User: The target is a DciA family protein from Streptomycetaceae.

Target sequence: MSLRTPEWFAPLDRWWLPAVGQDLARNVTPLGLDGQDRLHLTCSTRVWQIQTRLLEQPLTTRVNRCTPQTVAGIVAHVAGQR

Starting nanobody, numbered sequentially: QVQLVESGGGLVQAGGSLRLSCAASGLTISDYKMGWFRQAPGKEREFVAAIMVSGITFYADSVKGRFTISRDNSKNTQYLQMNSLKPEDTAVYYCAASGPNRGLRPGTVQYWGQGTQVTVSS

The two are predicted to dock like this:
Amino acid sequence: MSLRTPEWFAPLDRWWLPAVGQDLARNVTPLGLDGQDRLHLTCSTRVWQIQTRLLEQPLTTRVNRCTPQTVAGIVAHVAGQR
Amino acid sequence: QVQLVESGGGLVQAGGSLRLSCAASGLTISDYKMGWFRQAPGKEREFVAAIMVSGITFYADSVKGRFTISRDNSKNTQYLQMNSLKPEDTAVYYCAASGPNRGLRPGTVQYWGQGTQVTVSS
Repeated sequence: MSLRTPEWFAPLDRWWLPAVGQDLARNVTPLGLDGQDRLHLTCSTRVWQIQTRLLEQPLTTRVNRCTPQTVAGIVAHVAGQR
Repeated sequence: QVQLVESGGGLVQAGGSLRLSCAASGLTISDYKMGWFRQAPGKEREFVAAIMVSGITFYADSVKGRFTISRDNSKNTQYLQMNSLKPEDTAVYYCAASGPNRGLRPGTVQYWGQGTQVTVSS
């Protein structure tokens, strides 16, 4: 499944940082939207991946207050995991 | 029951400025994504600017650096400051509002105003 980045997606500090705060934003980075409008995230560690998944609903709500288009949810990945 | 009423449009020379206002009733603008769209004759309605529930702003590339969206929650009113106006900015300008779980595409906008004409002469 290929991800897409709409025009509002960059720069991330315009919407992502305000939506989720500095601590999460340093460890979790948006990659793009899939065909179901879910926001794909890359996490620096497995701990951040687990925490991000547990917080899906509040993170989705926070993101949707900061973006001109809505996301339907999140999909969290770990960066460089084999 | 929801009403969005634009004002501040008019005729202005190229290089001039206008400030549009959109007064809302029946909703609290701080709970909504608020925006401005415009439509020139024979063209589709196009996005101009938006202010999110969070206060974050977005602009069409054609107006970046010239237009500024803002809101005054105490007056339940949003504004569009338009500077360095060009003849290409001539259009009917529409106020738009959508709840936080809706987008600001023309097909997903929840509420529209009646529009205000802006005409920029060369």

Reply: All structures and binding changes discussed here come from a prediction model, not from laboratory measurement.

User: The first step is Arg105Val in the binder's CDR3, where the arginine hydrogen-bonds to and rests against the target's Gln69. What happens?

Reply: The mutation is computed to be unfavorable, so the starting design remains the baseline. The model cannot place the variant with confidence. A branched, hydrophobic valine may be a poor match for this polar spot.

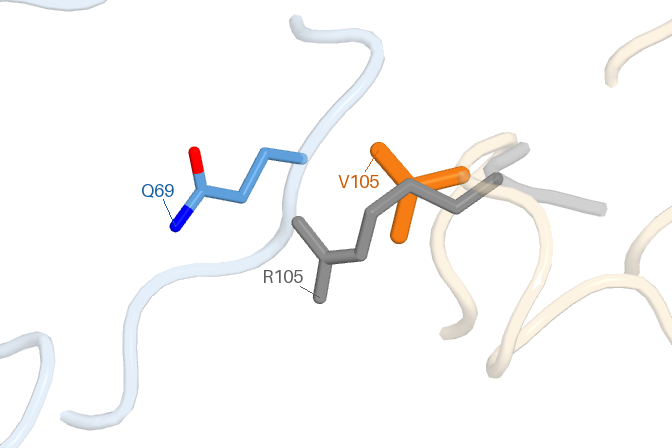
Arg105Val beside the target's Gln69, with the old side chain gray, the new one orange and target residues blue. The close-ups each come from a single predicted structure, whose polar contacts are dashed; the text goes by what most predictions agree on, which may be fewer bonds.

User: What about Val53Gln in CDR2? The valine lies against the target's Arg65.

Reply: That is computed to be strongly favorable and becomes the baseline. Gln53 still lies against Arg65, while a like-charge approach between the binder's Asp61 and the target's Glu7 disappears. A longer, polar side chain plausibly suits the arginine better, though the contacts hardly explain so large a gain.

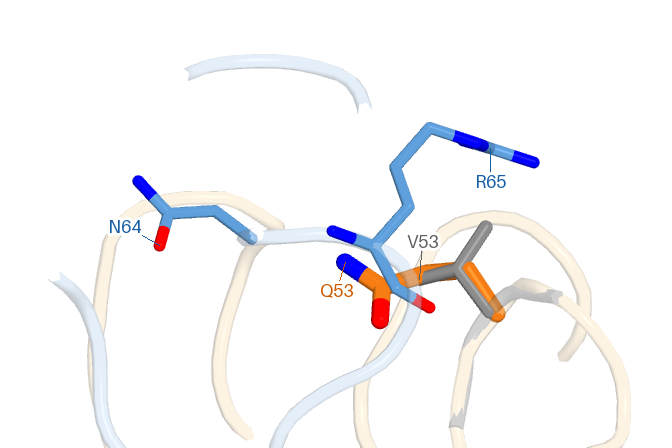
Val53Gln with the target's Asn64 and Arg65.

User: Next is Phe58Tyr, also in CDR2. The ring touches the target's Trp8, Arg14, Thr67 and Pro68.

Reply: This step is computed to be favorable, and Tyr58 joins Gln53 in the baseline. The ring stays against Trp8, Arg14 and Pro68, and a hydrogen bond forms to the backbone of the target's Cys66. The added hydroxyl probably supplies a polar anchor while preserving most of the aromatic packing.

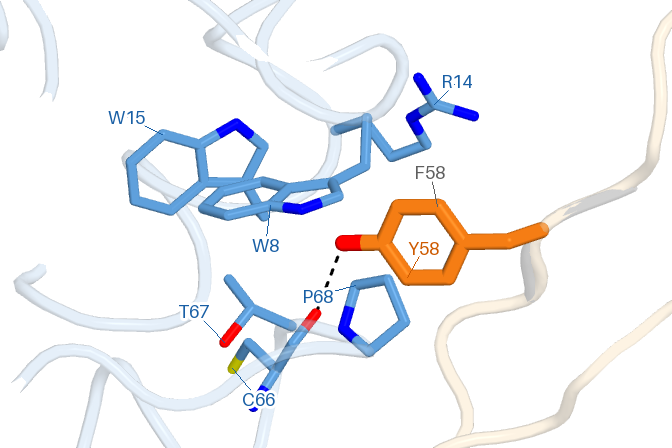
Phe58Tyr among the target's Trp8, Arg14, Cys66, Thr67 and Pro68.

User: And Met52Gly + Leu104Gly? Met52 in CDR2 covers the target's Cys66, Thr67 and Pro68, and Leu104 in CDR3 makes a main-chain hydrogen bond with Pro68.

Reply: The pair is computed to be strongly unfavorable and is dropped. No reliable binding arrangement emerges. Glycines remove packing surface and loosen loops, either of which could matter, but this step cannot separate the two mutations.

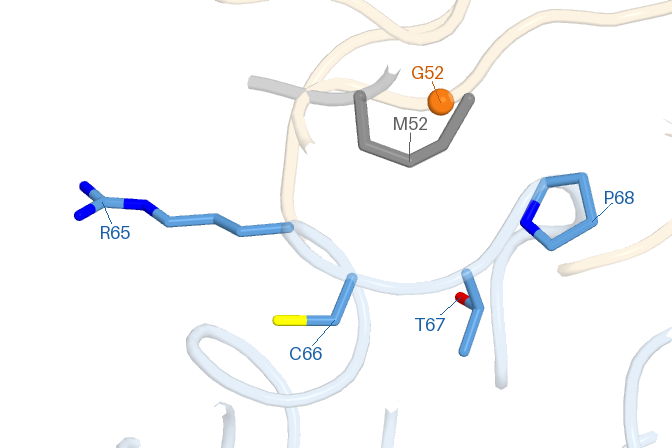
Met52Gly near the target's Cys66, Thr67 and Pro68.

User: How does Leu104His fare, given the leucine's main-chain bond to the target's Pro68?

Reply: It is computed to be unfavorable, and leucine stays. The bond survives, but the binder's neighboring Arg105 no longer leans on the target's Gln69. A polar ring may seat this part of CDR3 less well than an aliphatic side chain.

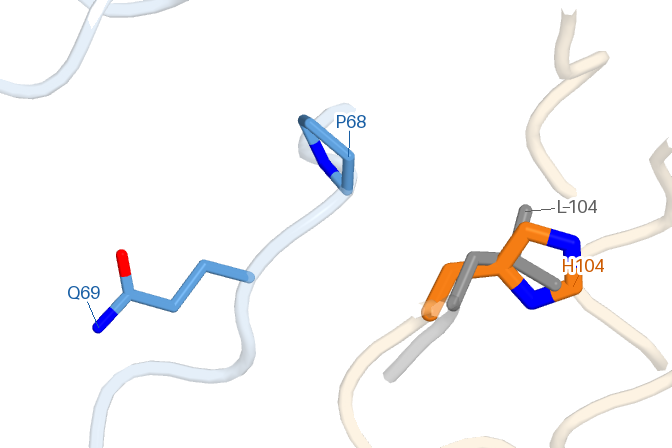
Leu104His beside the target's Pro68 and Gln69.

User: Now Ser54Tyr in CDR2. The serine touches the target's Cys66 and bonds to the Arg65 backbone through both its main chain and its side chain.

Reply: The change is computed to be unfavorable, leaving the baseline as it is. Tyr54 keeps the main-chain bond and lies against Arg65 and Cys66, but the side-chain bond is gone. Extra bulk apparently cannot make up for a small hydroxyl held close to the target's backbone.

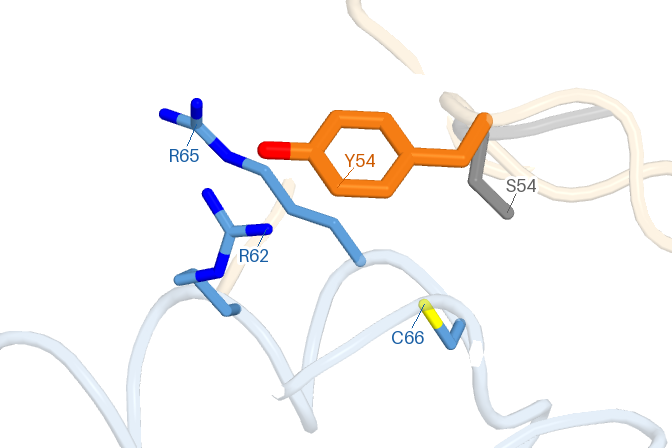
Ser54Tyr with the target's Arg62, Arg65 and Cys66.

User: What does Gly103Lys do? This CDR3 glycine only grazes the target's Pro68, Gln69 and Thr70.

Reply: It is computed to be strongly unfavorable, so glycine is kept. Lys103 forms a salt bridge with the target's Asp37 and presses against Gln69, while the binder's Arg105 loses its Gln69 contact. The loop may need glycine's small size or backbone freedom more than it needs a salt bridge.

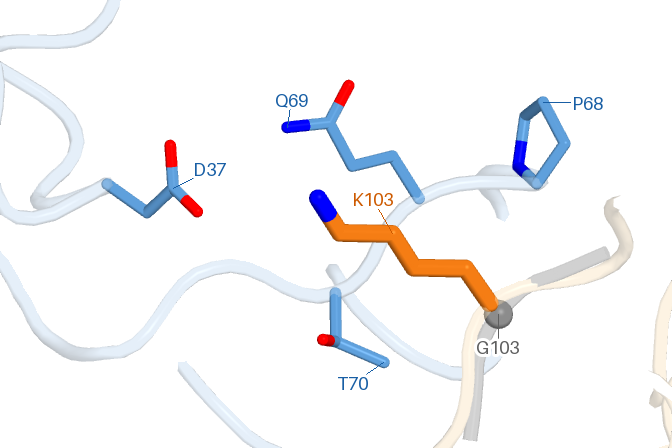
Gly103Lys with the target's Asp37, Pro68, Gln69 and Thr70.

User: Then comes Arg105Ser. In the baseline, the arginine rests against the target's Gln69.

Reply: This one is computed to be roughly neutral and is not adopted. Ser105 makes no consistent contact with the target, so the arginine's contact seems dispensable. That suggests the earlier trouble came from valine's own shape or hydrophobicity.

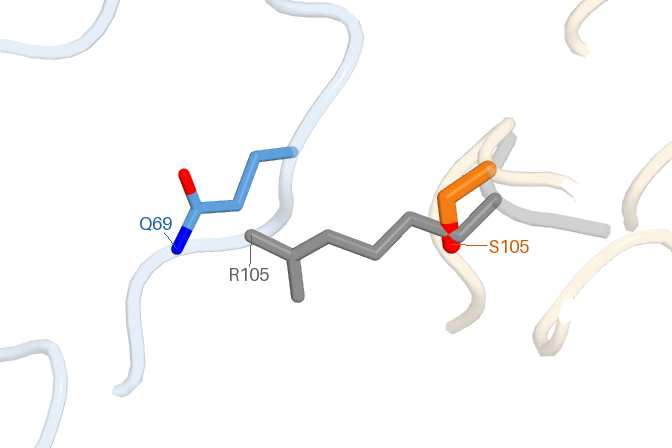
Arg105Ser beside the target's Gln69.

User: What about Lys33Leu in CDR1? The lysine hydrogen-bonds to the backbone of the target's Asn64 and Thr67 and touches Pro68.

Reply: The replacement is computed to be strongly unfavorable and is discarded. The model finds no dependable placement for it. Leucine's side chain cannot donate hydrogen bonds, so it probably leaves the target's backbone carbonyls without their partner.

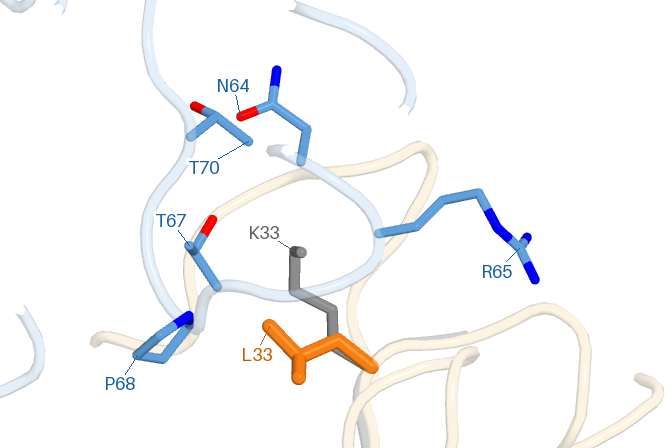
Lys33Leu, laid onto the earlier design's pose, near the target's Asn64, Thr67 and Pro68.

User: Next is Thr57Ser + Gly103Ala. Thr57 in CDR2 just brushes the target's Arg14, as Gly103 does Pro68, Gln69 and Thr70.

Reply: Together they are computed to be unfavorable, and neither is retained. Both positions keep their faint contacts, but the binder's Arg105 comes away from Gln69. That echoes Gly103Lys and could reflect crowding in CDR3, although Thr57Ser may also contribute.

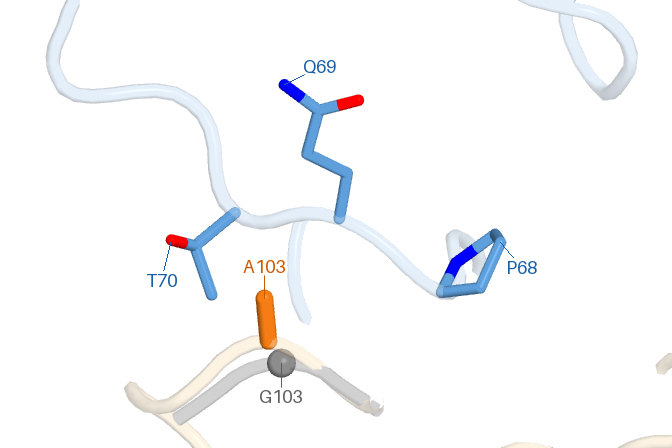
Gly103Ala near the target's Pro68, Gln69 and Thr70.

User: And Ile56Trp in CDR2, where the isoleucine nestles against the target's Arg14, Pro18 and Cys66?

Reply: That step is computed to be strongly unfavorable, so Ile56 remains. The binder shifts, with Trp56 now against the target's Trp8, Arg14, Trp15 and Pro68. The binder's Lys33, Met52 and Gln53 lose their packing with Pro68, Cys66 and Arg65, respectively. Its Tyr58 reaches the target's Glu7, and its Arg105 pairs with Asp37 but also nears the like-charged Arg4. Tryptophan seems too large for the original niche.

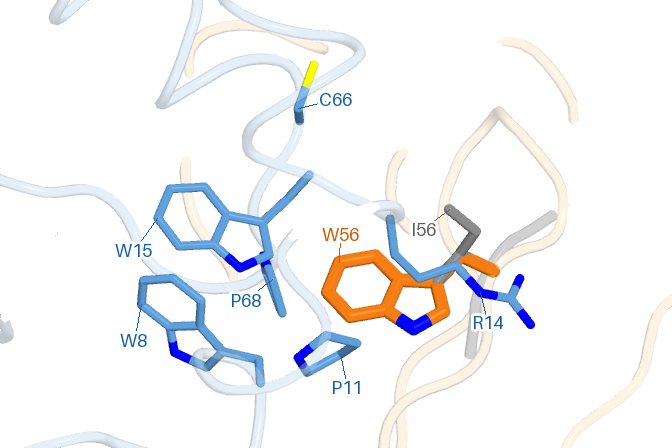
Ile56Trp, with the old binder laid onto the new pose, among the target's Trp8, Arg14, Trp15 and Pro68.

User: How about Lys33His? The lysine, again, bonds to the target's backbone at Asn64 and Thr67 and touches Pro68.

Reply: Histidine is computed to be strongly unfavorable here, and lysine stays. His33 keeps the Asn64 bond and touches Arg65, but lets go of Thr67 and Pro68. The binder's Gln53 loses Arg65, while its Thr57 gains a main-chain bond to the target's Arg14. Bridging Asn64 and Thr67 probably takes lysine's reach and charged amino group.

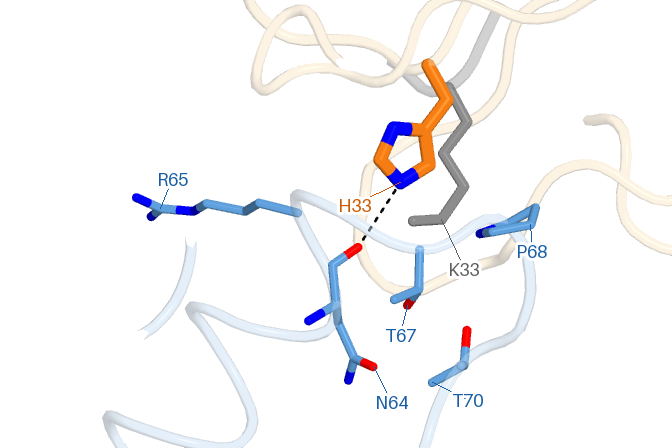
Lys33His with the target's Asn64, Arg65, Thr67 and Pro68.

User: Now Met52Leu, where the methionine covers the target's Cys66, Thr67 and Pro68.

Reply: It is computed to be unfavorable and is set aside. Leu52 touches the same residues, and the binder's Leu104 even gains a main-chain bond to the target's Gln69. The contacts do not explain the decline; leucine's shape may simply fit less well.

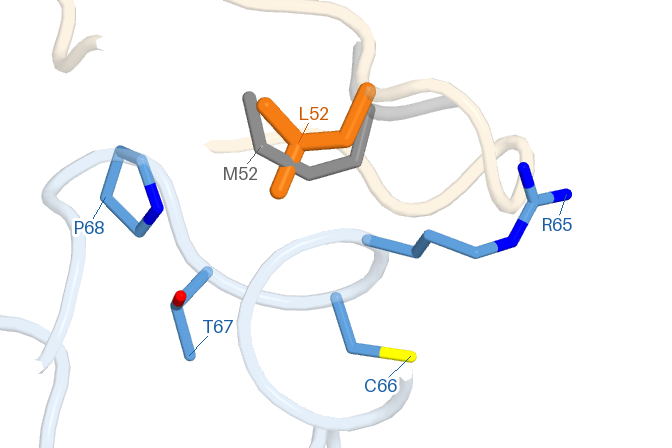
Met52Leu against the target's Cys66, Thr67 and Pro68.

User: What happens with Tyr58Gln? The tyrosine lies against the target's Trp8, Arg14 and Pro68 and bonds to the Cys66 backbone.

Reply: The mutation is computed to be strongly unfavorable, so the baseline keeps Tyr58. Gln58 still touches Trp8 and Pro68 but loses Arg14 and the Cys66 bond, although the binder's Thr57 picks up a main-chain bond to Arg14. A broad aromatic ring likely fills this site in a way a flexible amide cannot.

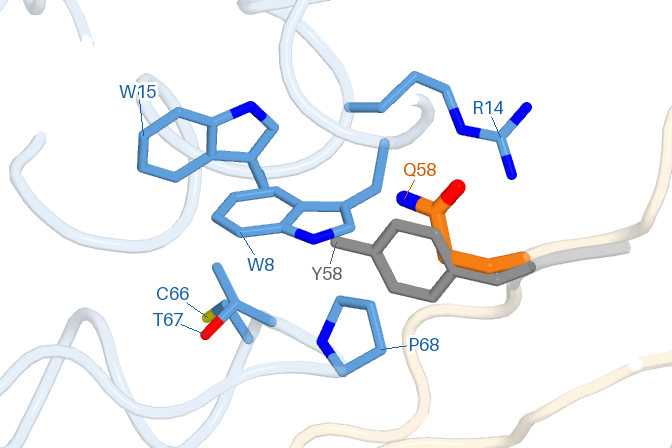
Tyr58Gln among the target's Trp8, Arg14, Cys66 and Pro68.

User: Next, Met52Val + Arg105Lys. Met52 sits on the target's Cys66, Thr67 and Pro68, and Arg105 on Gln69.

Reply: This combination is computed to be favorable, and both mutations enter the baseline. Val52 touches Cys66 and Pro68, Lys105 holds the Gln69 contact, and the binder's Leu104 gains a main-chain bond to Gln69. The smaller residues may let the loops settle better, but neither can be credited alone. That bond also appeared with Met52Leu, so it is unlikely to be the whole explanation.

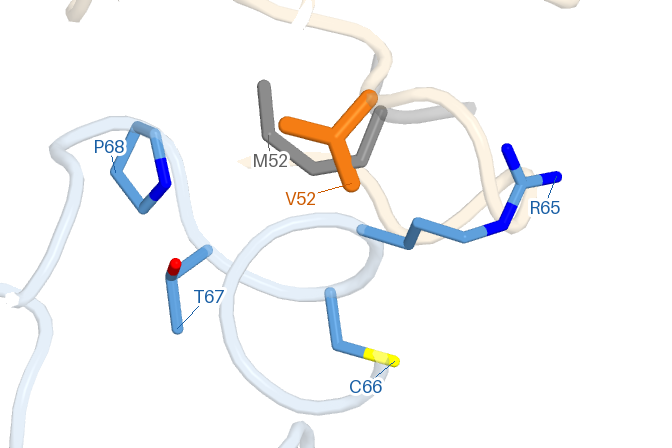
Met52Val near the target's Cys66, Thr67 and Pro68.

User: And Lys33Gln + Val52Trp? Lys33 bridges the target's Asn64 and Thr67 backbone and touches Pro68, while Val52 meets Cys66 and Pro68.

Reply: The two are computed to be strongly unfavorable together and are not carried forward. The model no longer settles on a trustworthy complex. Losing lysine's charged tip could be responsible, as could forcing tryptophan into a tight space, or both.

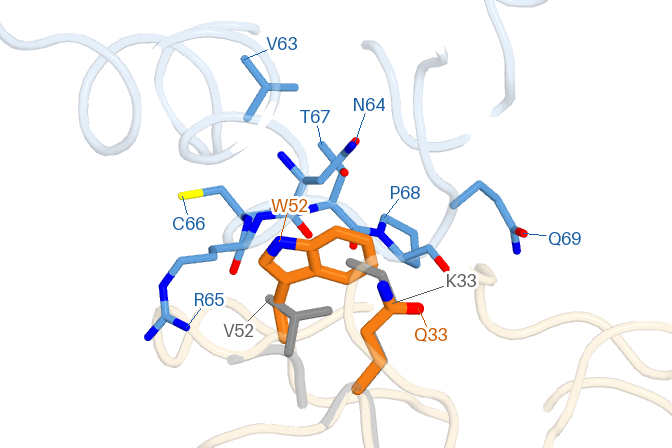
Lys33Gln + Val52Trp, laid onto the earlier design's pose, along the target's Val63 to Gln69.

User: What about Gly103Phe, where the glycine skims the target's Pro68, Gln69 and Thr70?

Reply: Phenylalanine is computed to be strongly unfavorable, and glycine remains. The ring lies against Pro68 and Gln69, but the binder's Leu104 loses its bond to Gln69 and its Lys105 loses contact there too. As with lysine, a side chain at 103 appears to disturb its neighbors' interactions.

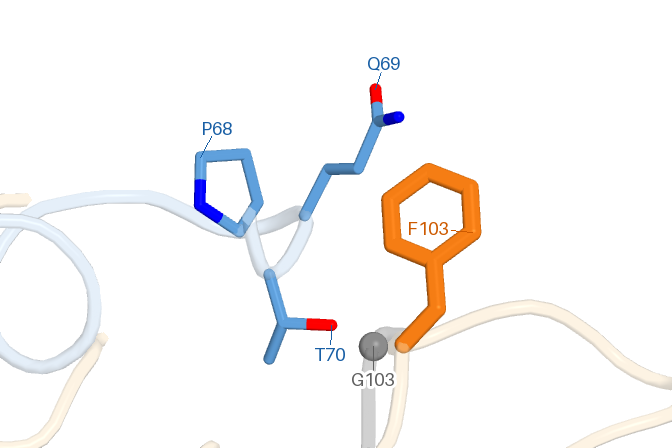
Gly103Phe near the target's Pro68, Gln69 and Thr70.

User: Then Leu104Ile. The leucine's main chain bonds to the target's Pro68 and Gln69.

Reply: The swap is computed to be essentially neutral, so the baseline is unchanged. Ile104 keeps those bonds and adds some packing against Pro68. The position seems to work mainly through its backbone, with either aliphatic side chain acceptable.

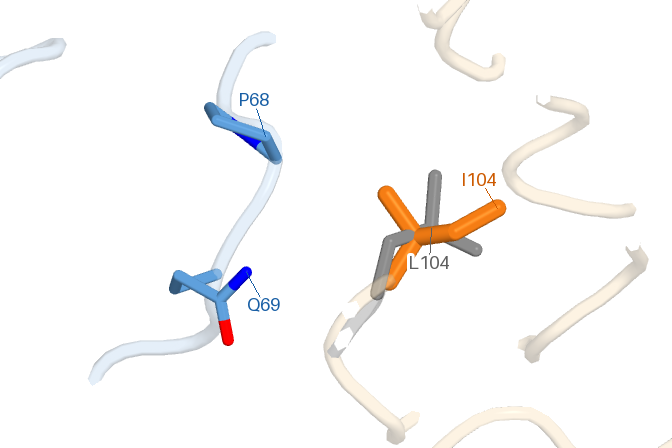
Leu104Ile beside the target's Pro68 and Gln69.

User: Which design is best overall, and what does this target want?

Reply: The best carries Met52Val + Val53Gln + Phe58Tyr + Arg105Lys. It is computed to be far more favorable than the start, with a confidently predicted interface.

Final sequence: QVQLVESGGGLVQAGGSLRLSCAASGLTISDYKMGWFRQAPGKEREFVAAIVQSGITYYADSVKGRFTISRDNSKNTQYLQMNSLKPEDTAVYYCAASGPNRGLKPGTVQYWGQGTQVTVSS

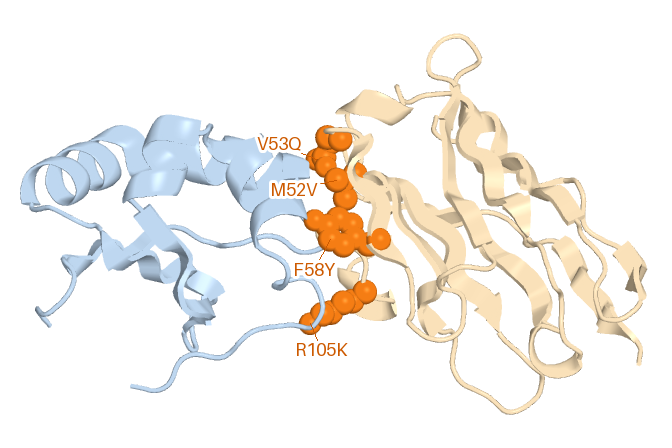
The whole final complex, with the target pale blue, the binder pale orange and side chains that differ from the start as orange spheres.

The predictions favor a binder that hydrogen-bonds to the target's backbone from Asn64 to Gln69 while packing against Trp8, Arg14 and Pro18. On the binder, that means a long, charged lysine at 33, a small hydroxyl at 54, a tyrosine ring at 58 and a well-seated main chain at 104, with leucine or isoleucine there. They also favor polar glutamine at 53, moderately sized isoleucine at 56 and glycine at 103. Valine at 52 and lysine at 105 are supported as a pair, and 105 also tolerates serine.

The predictions argue against replacing Lys33, losing the ring at 58, adding bulk at 54, 56 or 103, and placing leucine at 52, histidine at 104 or valine at 105. New contacts, even salt bridges, are not expected to help binding when they displace the existing fit.